# Mutating an antibody Fv against a DRBM domain-containing protein from Amanita muscaria

Target sequence: MSGPNSPSQELHNYVGRLRLGDLKWEDVDKRIENNRHLWTSIVEINGTTYGKGQGPTKTEARDNAAQQALKALDTL

Starting antibody: VH: EVQLVESGGGLVQPGGSLRLSCSASGFISKYTSLHWVRQVPGKGLVWISFTRLLSGSIAYADSVRGRFIISRDNAKNTLYLEMNNLRGEDTAVYYCARFSVALMDWGQGTLVTVSS VL: DIQLTQSPDSLAVSLGERATINCKSSQSLLHSQYGVNLLNWYQQRPGQPPRLLIHWASYRVSGVPDRFSGSGFGTDFTLTITSLQAEDVAIYYCQQTYSTPYTFGQGTKLEIK

Backbone model:
């Protein structure tokens, strides 16, 4: 179920409430066949990678990375 | 911030059944889990069960496995704990709590008393 | 199951002084992939539900006064409360989330001397 916040916004909110430190994003755009784009985003918290995601836009790639991070935080 | 309110506690005879509810106000992320924790009056905290909202994964403490059933109703934003074959040692205050990294949000608790 | 043993079971400390509560785990709580210790500290004031103070052994939650601090690694953890205030009278619990069941310590009752 999608809430009013994107996964990226949710991650930002949790990092703030739990005081986990700064989020750091790395975003890479790669052209693939038929002039389409593949974005890859990696999210780190305090220098440790928590998620990696891909998508046709940077926003989607970041949201997919954040989703991975949120799943990891739920298990920790 | 999420506010959780437990209800459904009360007096029940040994061998009886009772269903607890935990209503949430506000948005609950699907990337979290909901837990039940109990506390015998004057004693410590004991973890009982969780359900992960995204995967539906469920876990129970051994003391309640097979007797207690955790579930939720997404439309009502409500967590349930169905308690069957109740015993005296199940007498406690029951809390629901929301987990991401830790139990961040707790309800006020509802008392269950199992007595003749 | 992972056992958590707190010490002392109770203590009395004068206002403004330092309180130290220990929690020992029967096995390491270090998550090697993320480099964090999966131990939480909760405060429970009389008649209230528990309140999260510290997660991952040393990470203080937003809104918790900085006089609360956590430390430790692996199996040995400590909650320290400096400049003790009257509102700090409570029972304090550690909890591990390394593996289910997510066990708690037995609690430590803190009183004003």
């Amino acid at each position: 179920m999608s809430g009013p916040n994107s996964p990226s916004q949710e991650l930002h909110n949790y990092v703030g409430r739990l005081r986990l430190g700064d989020l750091k994003w790395e975003d890479v755009d790669k052209r693939i066949e038929n002039n389409r784009h593949l974005w890859t985003s990696i999210v780190e918290i305090n220098g440790t990678t928590y998620g990696k995601g891909q998508g046709p836009t940077k926003t989607e790639a970041r949201d997919n990375a954040a989703q991975q991070a949120l799943k990891a935080l739920d298990t920790l | 911030e999420v506010q959780l309110v437990e209800s459904g506690g009360g007096l029940v005879q040994p061998g009886g059944s009772l269903r607890l509810s935990c209503s949430a106000s506000g948005f609950i992320s699907k990337y979290t889990s909901l837990h039940w924790v109990r506390q015998v009056p004057g004693k410590g905290l004991v973890w009982i069960s969780f359900t992960r909202l995204l995967s539906g994964s469920i876990a129970y403490a051994d003391s309640v496995r097979g007797r207690f059933i955790i579930s939720r109703d997404n439309a009502k934003n409500t967590l349930y704990l169905e308690m069957n074959n109740l015993r005296g040692e199940d007498t406690a205050v029951y809390y629901c709590a929301r987990f991401s990294v830790a139990l961040m949000d707790w309800g006020q608790g509802t008392l269950v008393t199992v007595s003749s | 199951d992972i056992q958590l043993t707190q010490s002392p079971d109770s203590l009395a400390v004068s206002l403004g002084e330092r309180a130290t509560i220990n929690c020992k785990s029967s096995q390491s709580l270090l998550h090697s992939q993320y480099g964090v210790n999966l131990l939480n500290w909760y405060q429970q004031r009389p008649g209230q539900p528990p309140r999260l103070l510290i997660h991952w052994a040393s990470y203080r939650v937003s809104g918790v006064p900085d006089r609360f601090s956590g430390s430790g690694f692996g199996t040995d953890f400590t909650l320290t409360i400096t400049s003790l205030q009257a509102e700090d009278v409570a029972i304090y619990y550690c909890q591990q989330t390394y593996s289910t069941p997510y066990t708690f310590g037995q609690g430590t009752k803190l009183e004003i001397k």

The site on this fungal protein spanned two helices, one bearing Glu10, Tyr14, Arg17 and Leu18, the other running through Gln67, Leu70, Leu73 and Asp74 toward the terminal Leu76. Loop residues Arg19 and Leu20 and the strand residue Tyr50 lay alongside. In the starting antibody, the VH loops reached both helices, while VL gathered around the target's Leu20, Tyr50 and Leu76.

Residues are numbered sequentially along each chain, rather than by an antibody convention. Each mutant was made from, and compared with, the best design up to that point, called the working design. All structures and outcomes here were predicted by computation, and none was measured in the laboratory.

## 1. VH Arg98Val

Predicted affinity fell sharply with VH Arg98Val. This CDR-H3 arginine had hydrogen-bonded to the target's Tyr14, despite lying near the like charge of target Arg17. With valine, no reliable bound arrangement emerged, so there were no new contacts to inspect. The arginine's bond, or its support of the loop, probably outweighed any repulsion.

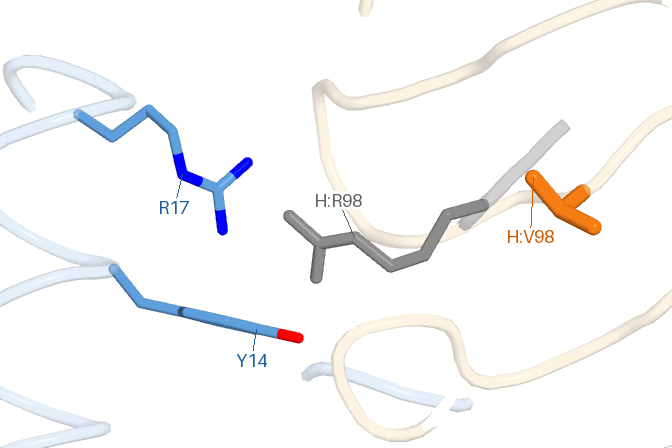
VH Arg98Val near target Tyr14 and Arg17, with the old side chain in gray, the new one in orange and target residues in blue. The close-ups each come from a single predicted structure, whose polar contacts are dashed; the discussion ignores those that don't recur across predictions.

## 2. VH Met104Leu

VH Met104Leu was predicted to boost binding, and it became the working design. In CDR-H3, methionine had touched the target's Tyr14, Arg17 and Leu18, with a backbone hydrogen bond to Arg17. Leucine kept only Leu18. Elsewhere, VH Val101 reached target Tyr14 and VL Tyr59 bonded to target Asn46, while VH Ser33 lost its bonds to target Asp74. These contacts offered no clear explanation, though a less flexible hydrophobic side chain may have been easier to settle in place.

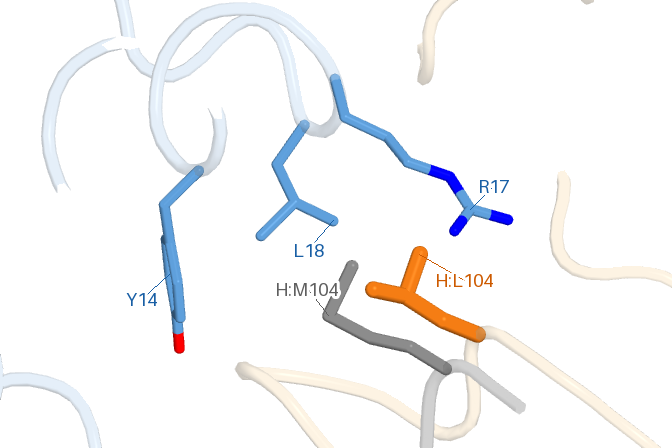
VH Met104Leu beside target Tyr14, Arg17 and Leu18.

## 3. VH Phe99Arg

VH Phe99Arg left predicted affinity about level and was not kept. The CDR-H3 phenylalanine had only grazed the target's Leu76, whereas arginine lay against Asp74 and Thr75 and hydrogen-bonded to the Asp74 backbone. VH Ser33 and Arg52 also gained polar contacts with Asp74. The loss of hydrogen bonds from VH Tyr31 to target Gln67 and from VL Tyr59 to target Asn46 may have offset these gains.

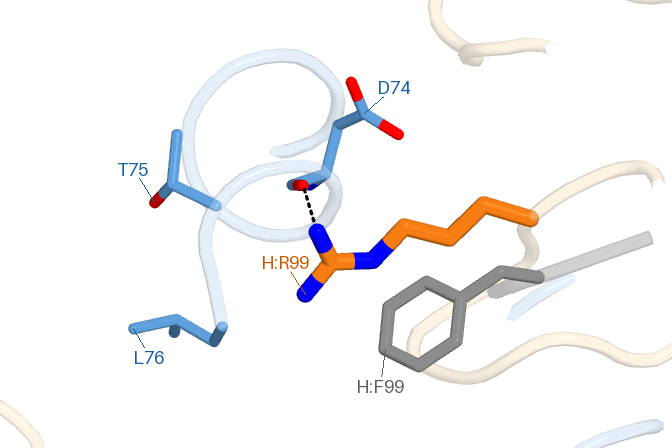
VH Phe99Arg with target Asp74, Thr75 and Leu76.

## 4. VH Ser33Val

VH Ser33Val came out far behind in the prediction. Both residues at this CDR-H1 position only brushed the target's Asp74, so direct contacts did not explain the drop. Serine had, however, hydrogen-bonded to Asp74 in the starting design. Valine has no hydroxyl to offer a carboxylate, and its branched shape may have fitted poorly there.

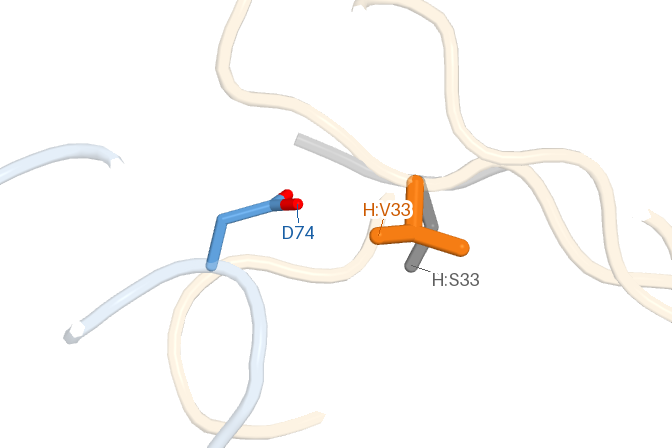
VH Ser33Val next to target Asp74.

## 5. VH Phe27Tyr

Predicted binding hardly moved with VH Phe27Tyr, and phenylalanine stayed. Its ring, in CDR-H1, had rested against the target's Pro4 and Glu10. Tyrosine touched Gly3 and Pro4 and hydrogen-bonded to Glu10. At the edge of an interface, such a bond may do little more than replace one to water.

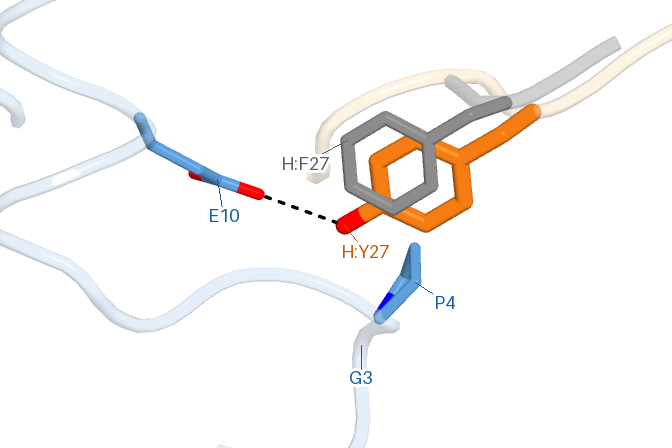
VH Phe27Tyr near target Gly3, Pro4 and Glu10.

## 6. VH Thr32Ile

VH Thr32Ile was predicted to be harmless but no improvement, and was set aside. The CDR-H1 threonine had skimmed the target's Asp74, while isoleucine leaned on Tyr14. VH Val101 lost its own contact with Tyr14, so one hydrophobic contact may simply have replaced another. VH Ser33 regained its bonds to Asp74 without evident benefit.

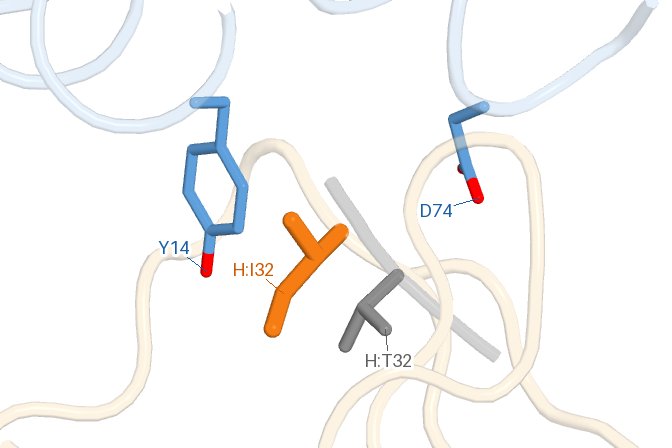
VH Thr32Ile with target Tyr14 and Asp74.

## 7. VH Phe27Leu

The prediction put VH Phe27Leu on a par with the working design, which stood. Leucine kept the phenylalanine's contact with the target's Pro4 but gave up Glu10, and neighboring VH Tyr31 shifted toward target Pro7. An aromatic ring seemed unnecessary at position 27.

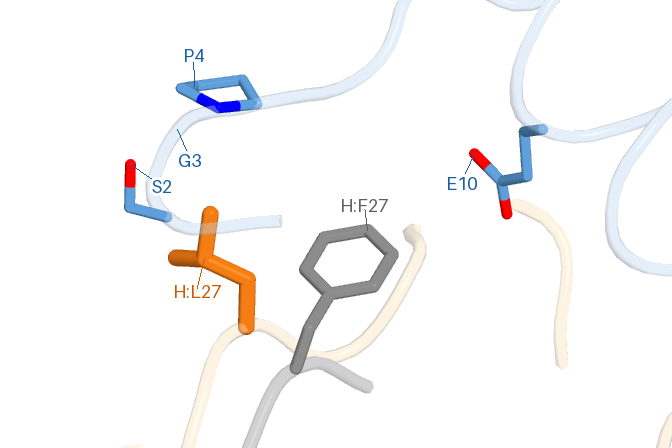
VH Phe27Leu near target Pro4 and Glu10.

## 8. VH Ser100Pro

Predicted affinity rose with VH Ser100Pro, which joined Leu104 in the working design. Serine had touched only the target's Tyr14. Proline spanned both helices, contacting Tyr14, Leu73 and Asp74, and VH Ser33 again bonded to Asp74. The compact nonpolar ring plausibly suited the surface between Tyr14 and Leu73. Because proline restricts its own backbone, it may also have held CDR-H3 in a favorable shape.

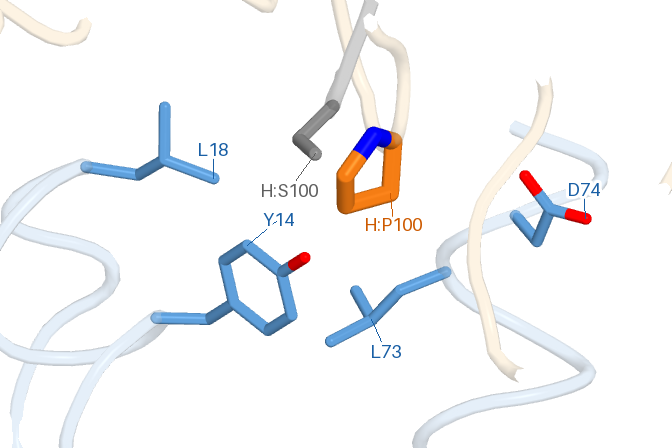
VH Ser100Pro among target Tyr14, Leu18, Leu73 and Asp74.

## 9. VH Phe99Arg

Made now beside Pro100, VH Phe99Arg came out ahead in the prediction and was carried forward. Phenylalanine had been lying against the target's Asp74 and Leu76. Arginine made the same contacts as in mutant 3, touching Asp74 and Thr75 and bonding to the Asp74 backbone. VL Trp56 also gained a hydrogen bond to the backbone of target Leu76.

A positive side chain is a natural partner for the exposed carbonyls at the end of a helix. Since the two backgrounds differed only at position 100, proline may have positioned the loop so that this interaction paid off. A mutation's value can depend on its neighbors.

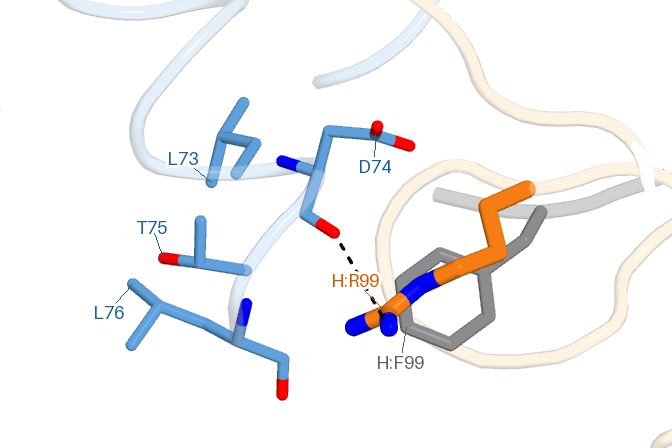
VH Phe99Arg with target Leu73, Asp74, Thr75 and Leu76.

## 10. VH Val101Trp

VH Val101Trp was predicted to diminish binding greatly. The CDR-H3 valine had nestled against the target's Leu18 and Leu73. Tryptophan kept both, reached Tyr14 and Leu20, and made a backbone-to-backbone hydrogen bond with Leu73. Richer contacts thus accompanied a much poorer result. One possible reason is that the large indole strained a space already well filled by valine.

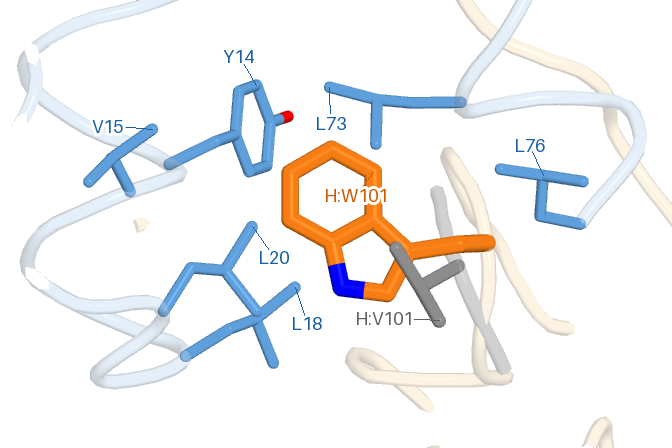
VH Val101Trp among target Tyr14, Leu18, Leu20 and Leu73.

## 11. VH Asp105Phe

The prediction marked VH Asp105Phe as harmful. This CDR-H3 aspartate had formed a salt bridge with the target's Arg17, and phenylalanine merely lay against that residue. The ring was apparently a poor substitute for a negative charge, perhaps especially with VH Arg98 also close to Arg17.

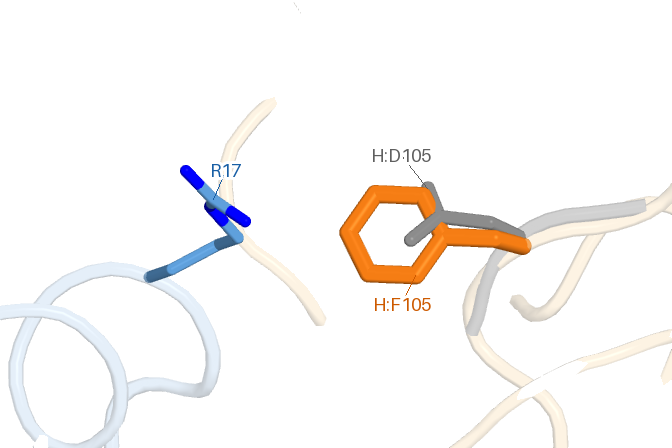
VH Asp105Phe facing target Arg17.

## 12. VL Tyr59Ser

VL Tyr59Ser made little difference to predicted affinity and was not adopted. The CDR-L2 tyrosine had rested on the target's Leu20, while serine only just reached Leu18 and Arg19. Losing a whole ring at so little cost suggested that this contact was peripheral.

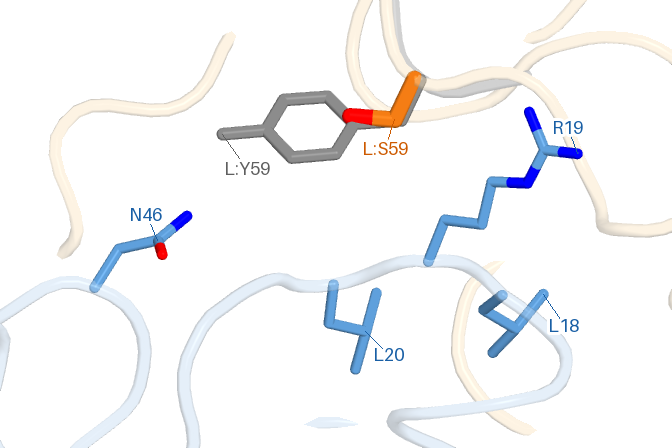
VL Tyr59Ser near target Leu18, Arg19 and Leu20.

## 13. VH Pro100Ile

With VH Pro100Ile, predicted affinity fell. Isoleucine kept proline's contact with the target's Tyr14 but traded Leu73 for Leu18. VH Arg98 lost its hydrogen bond to Tyr14, and VH Arg52 lost its bond to the backbone of target Asp74. Proline had now surpassed both serine and isoleucine, which pointed to its shape and rigidity more than to hydrophobicity alone.

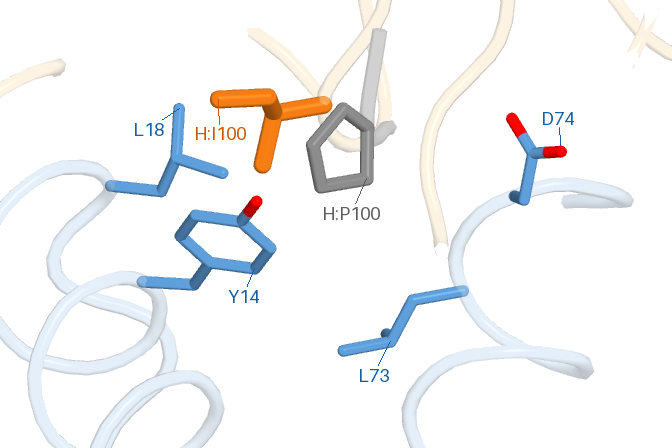
VH Pro100Ile among target Tyr14, Leu18, Leu73 and Asp74.

## 14. VH Phe27Leu

On the background containing Arg99 and Pro100, VH Phe27Leu was again predicted to be neutral, and phenylalanine remained. Leucine once more held the target's Pro4 and released Glu10. Unlike position 99, this edge position seemed indifferent to the changes in CDR-H3.

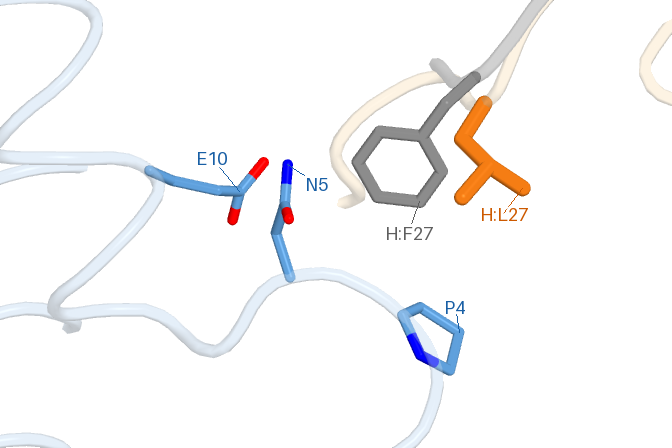
VH Phe27Leu near target Pro4, Asn5 and Glu10.

## 15. VH Tyr31Leu

VH Tyr31Leu came out roughly even in the prediction, leaving the working design unchanged. The CDR-H1 tyrosine had covered the target's Pro7, Gln67 and Leu70. Leucine kept Gln67 and Leu70 and exchanged Pro7 for Lys71, so a smaller nonpolar side chain appeared sufficient for this patch.

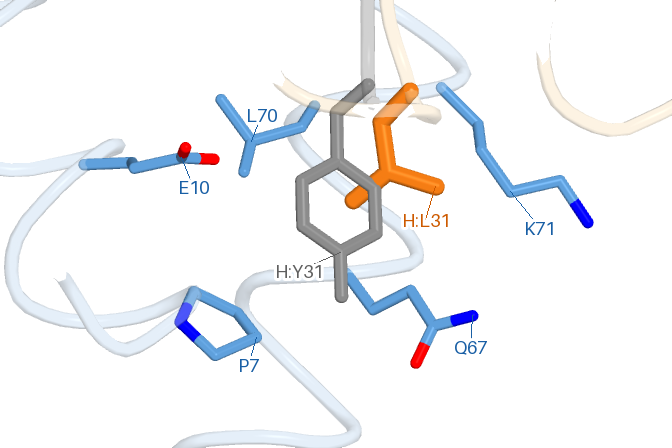
VH Tyr31Leu with target Pro7, Gln67, Leu70 and Lys71.

## 16. VH Arg52Ile

Predicted binding held steady with VH Arg52Ile, which was not retained. This CDR-H2 arginine had made a salt bridge with the target's Asp74 and a hydrogen bond to its backbone, whereas isoleucine scarcely reached it. VH Ser33 and Arg99 still engaged Asp74, which may have made this salt bridge more dispensable than the one to target Arg17.

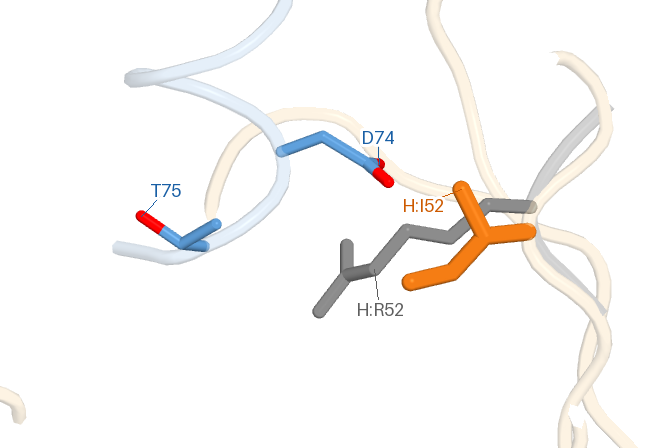
VH Arg52Ile beside target Asp74 and Thr75.

## 17. VL Ser62Ala

VL Ser62Ala was predicted to be neither helpful nor harmful, and serine stayed. In CDR-L2, both residues touched the target's Arg17 and Arg19 and formed a backbone-to-backbone hydrogen bond with Arg17. That bond needs no hydroxyl, which probably explains the tolerance.

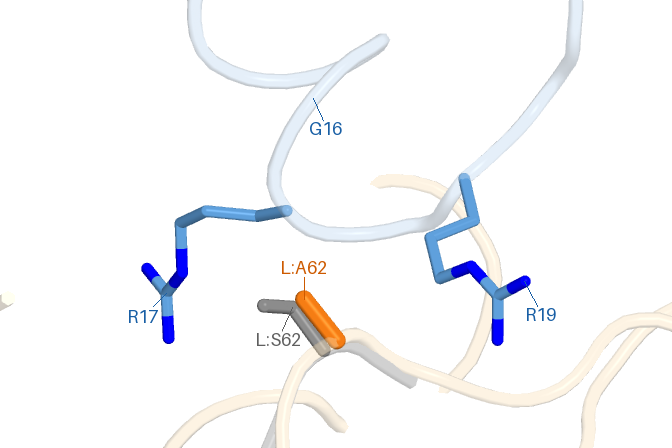
VL Ser62Ala near target Gly16, Arg17 and Arg19.

## The final design

The best design combined VH Met104Leu, Ser100Pro and Phe99Arg, all in CDR-H3. It came out far ahead of the starting antibody in the prediction, and its interface was modelled with confidence.

Final sequence: VH: EVQLVESGGGLVQPGGSLRLSCSASGFISKYTSLHWVRQVPGKGLVWISFTRLLSGSIAYADSVRGRFIISRDNAKNTLYLEMNNLRGEDTAVYYCARRPVALLDWGQGTLVTVSS VL: DIQLTQSPDSLAVSLGERATINCKSSQSLLHSQYGVNLLNWYQQRPGQPPRLLIHWASYRVSGVPDRFSGSGFGTDFTLTITSLQAEDVAIYYCQQTYSTPYTFGQGTKLEIK

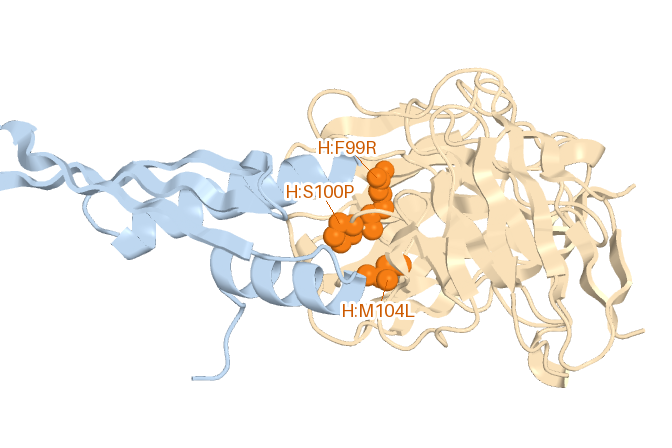
The whole final complex, with the target in pale blue, the antibody in pale orange and side chains that differ from the start as orange spheres.

## What this target wants from a binder

The predictions favored compact nonpolar side chains against the target's Tyr14, Leu18 and Leu73: proline at VH 100, valine at VH 101 and leucine at VH 104. Around that center they favored polar partners, namely VH Arg98 for target Tyr14, VH Asp105 for target Arg17, and VH Ser33 for target Asp74. Arginine at VH 99, bonding to the Asp74 backbone, was preferred once Pro100 was present.

VH 27, 31, 32 and 52 and VL 59 and 62 tolerated the substitutions tried, without predicted gain. VL His31, Tyr34, Leu38 and Trp56 surrounded the target's Leu76 but were never varied, so their importance remained untested.

The predictions argued against bulky tryptophan at VH 101, isoleucine in place of VH Pro100, and nonpolar replacements for VH Ser33, Arg98 or Asp105. Extra contacts alone were an unreliable guide, and the models favored side chains whose size, shape and polarity matched their surroundings.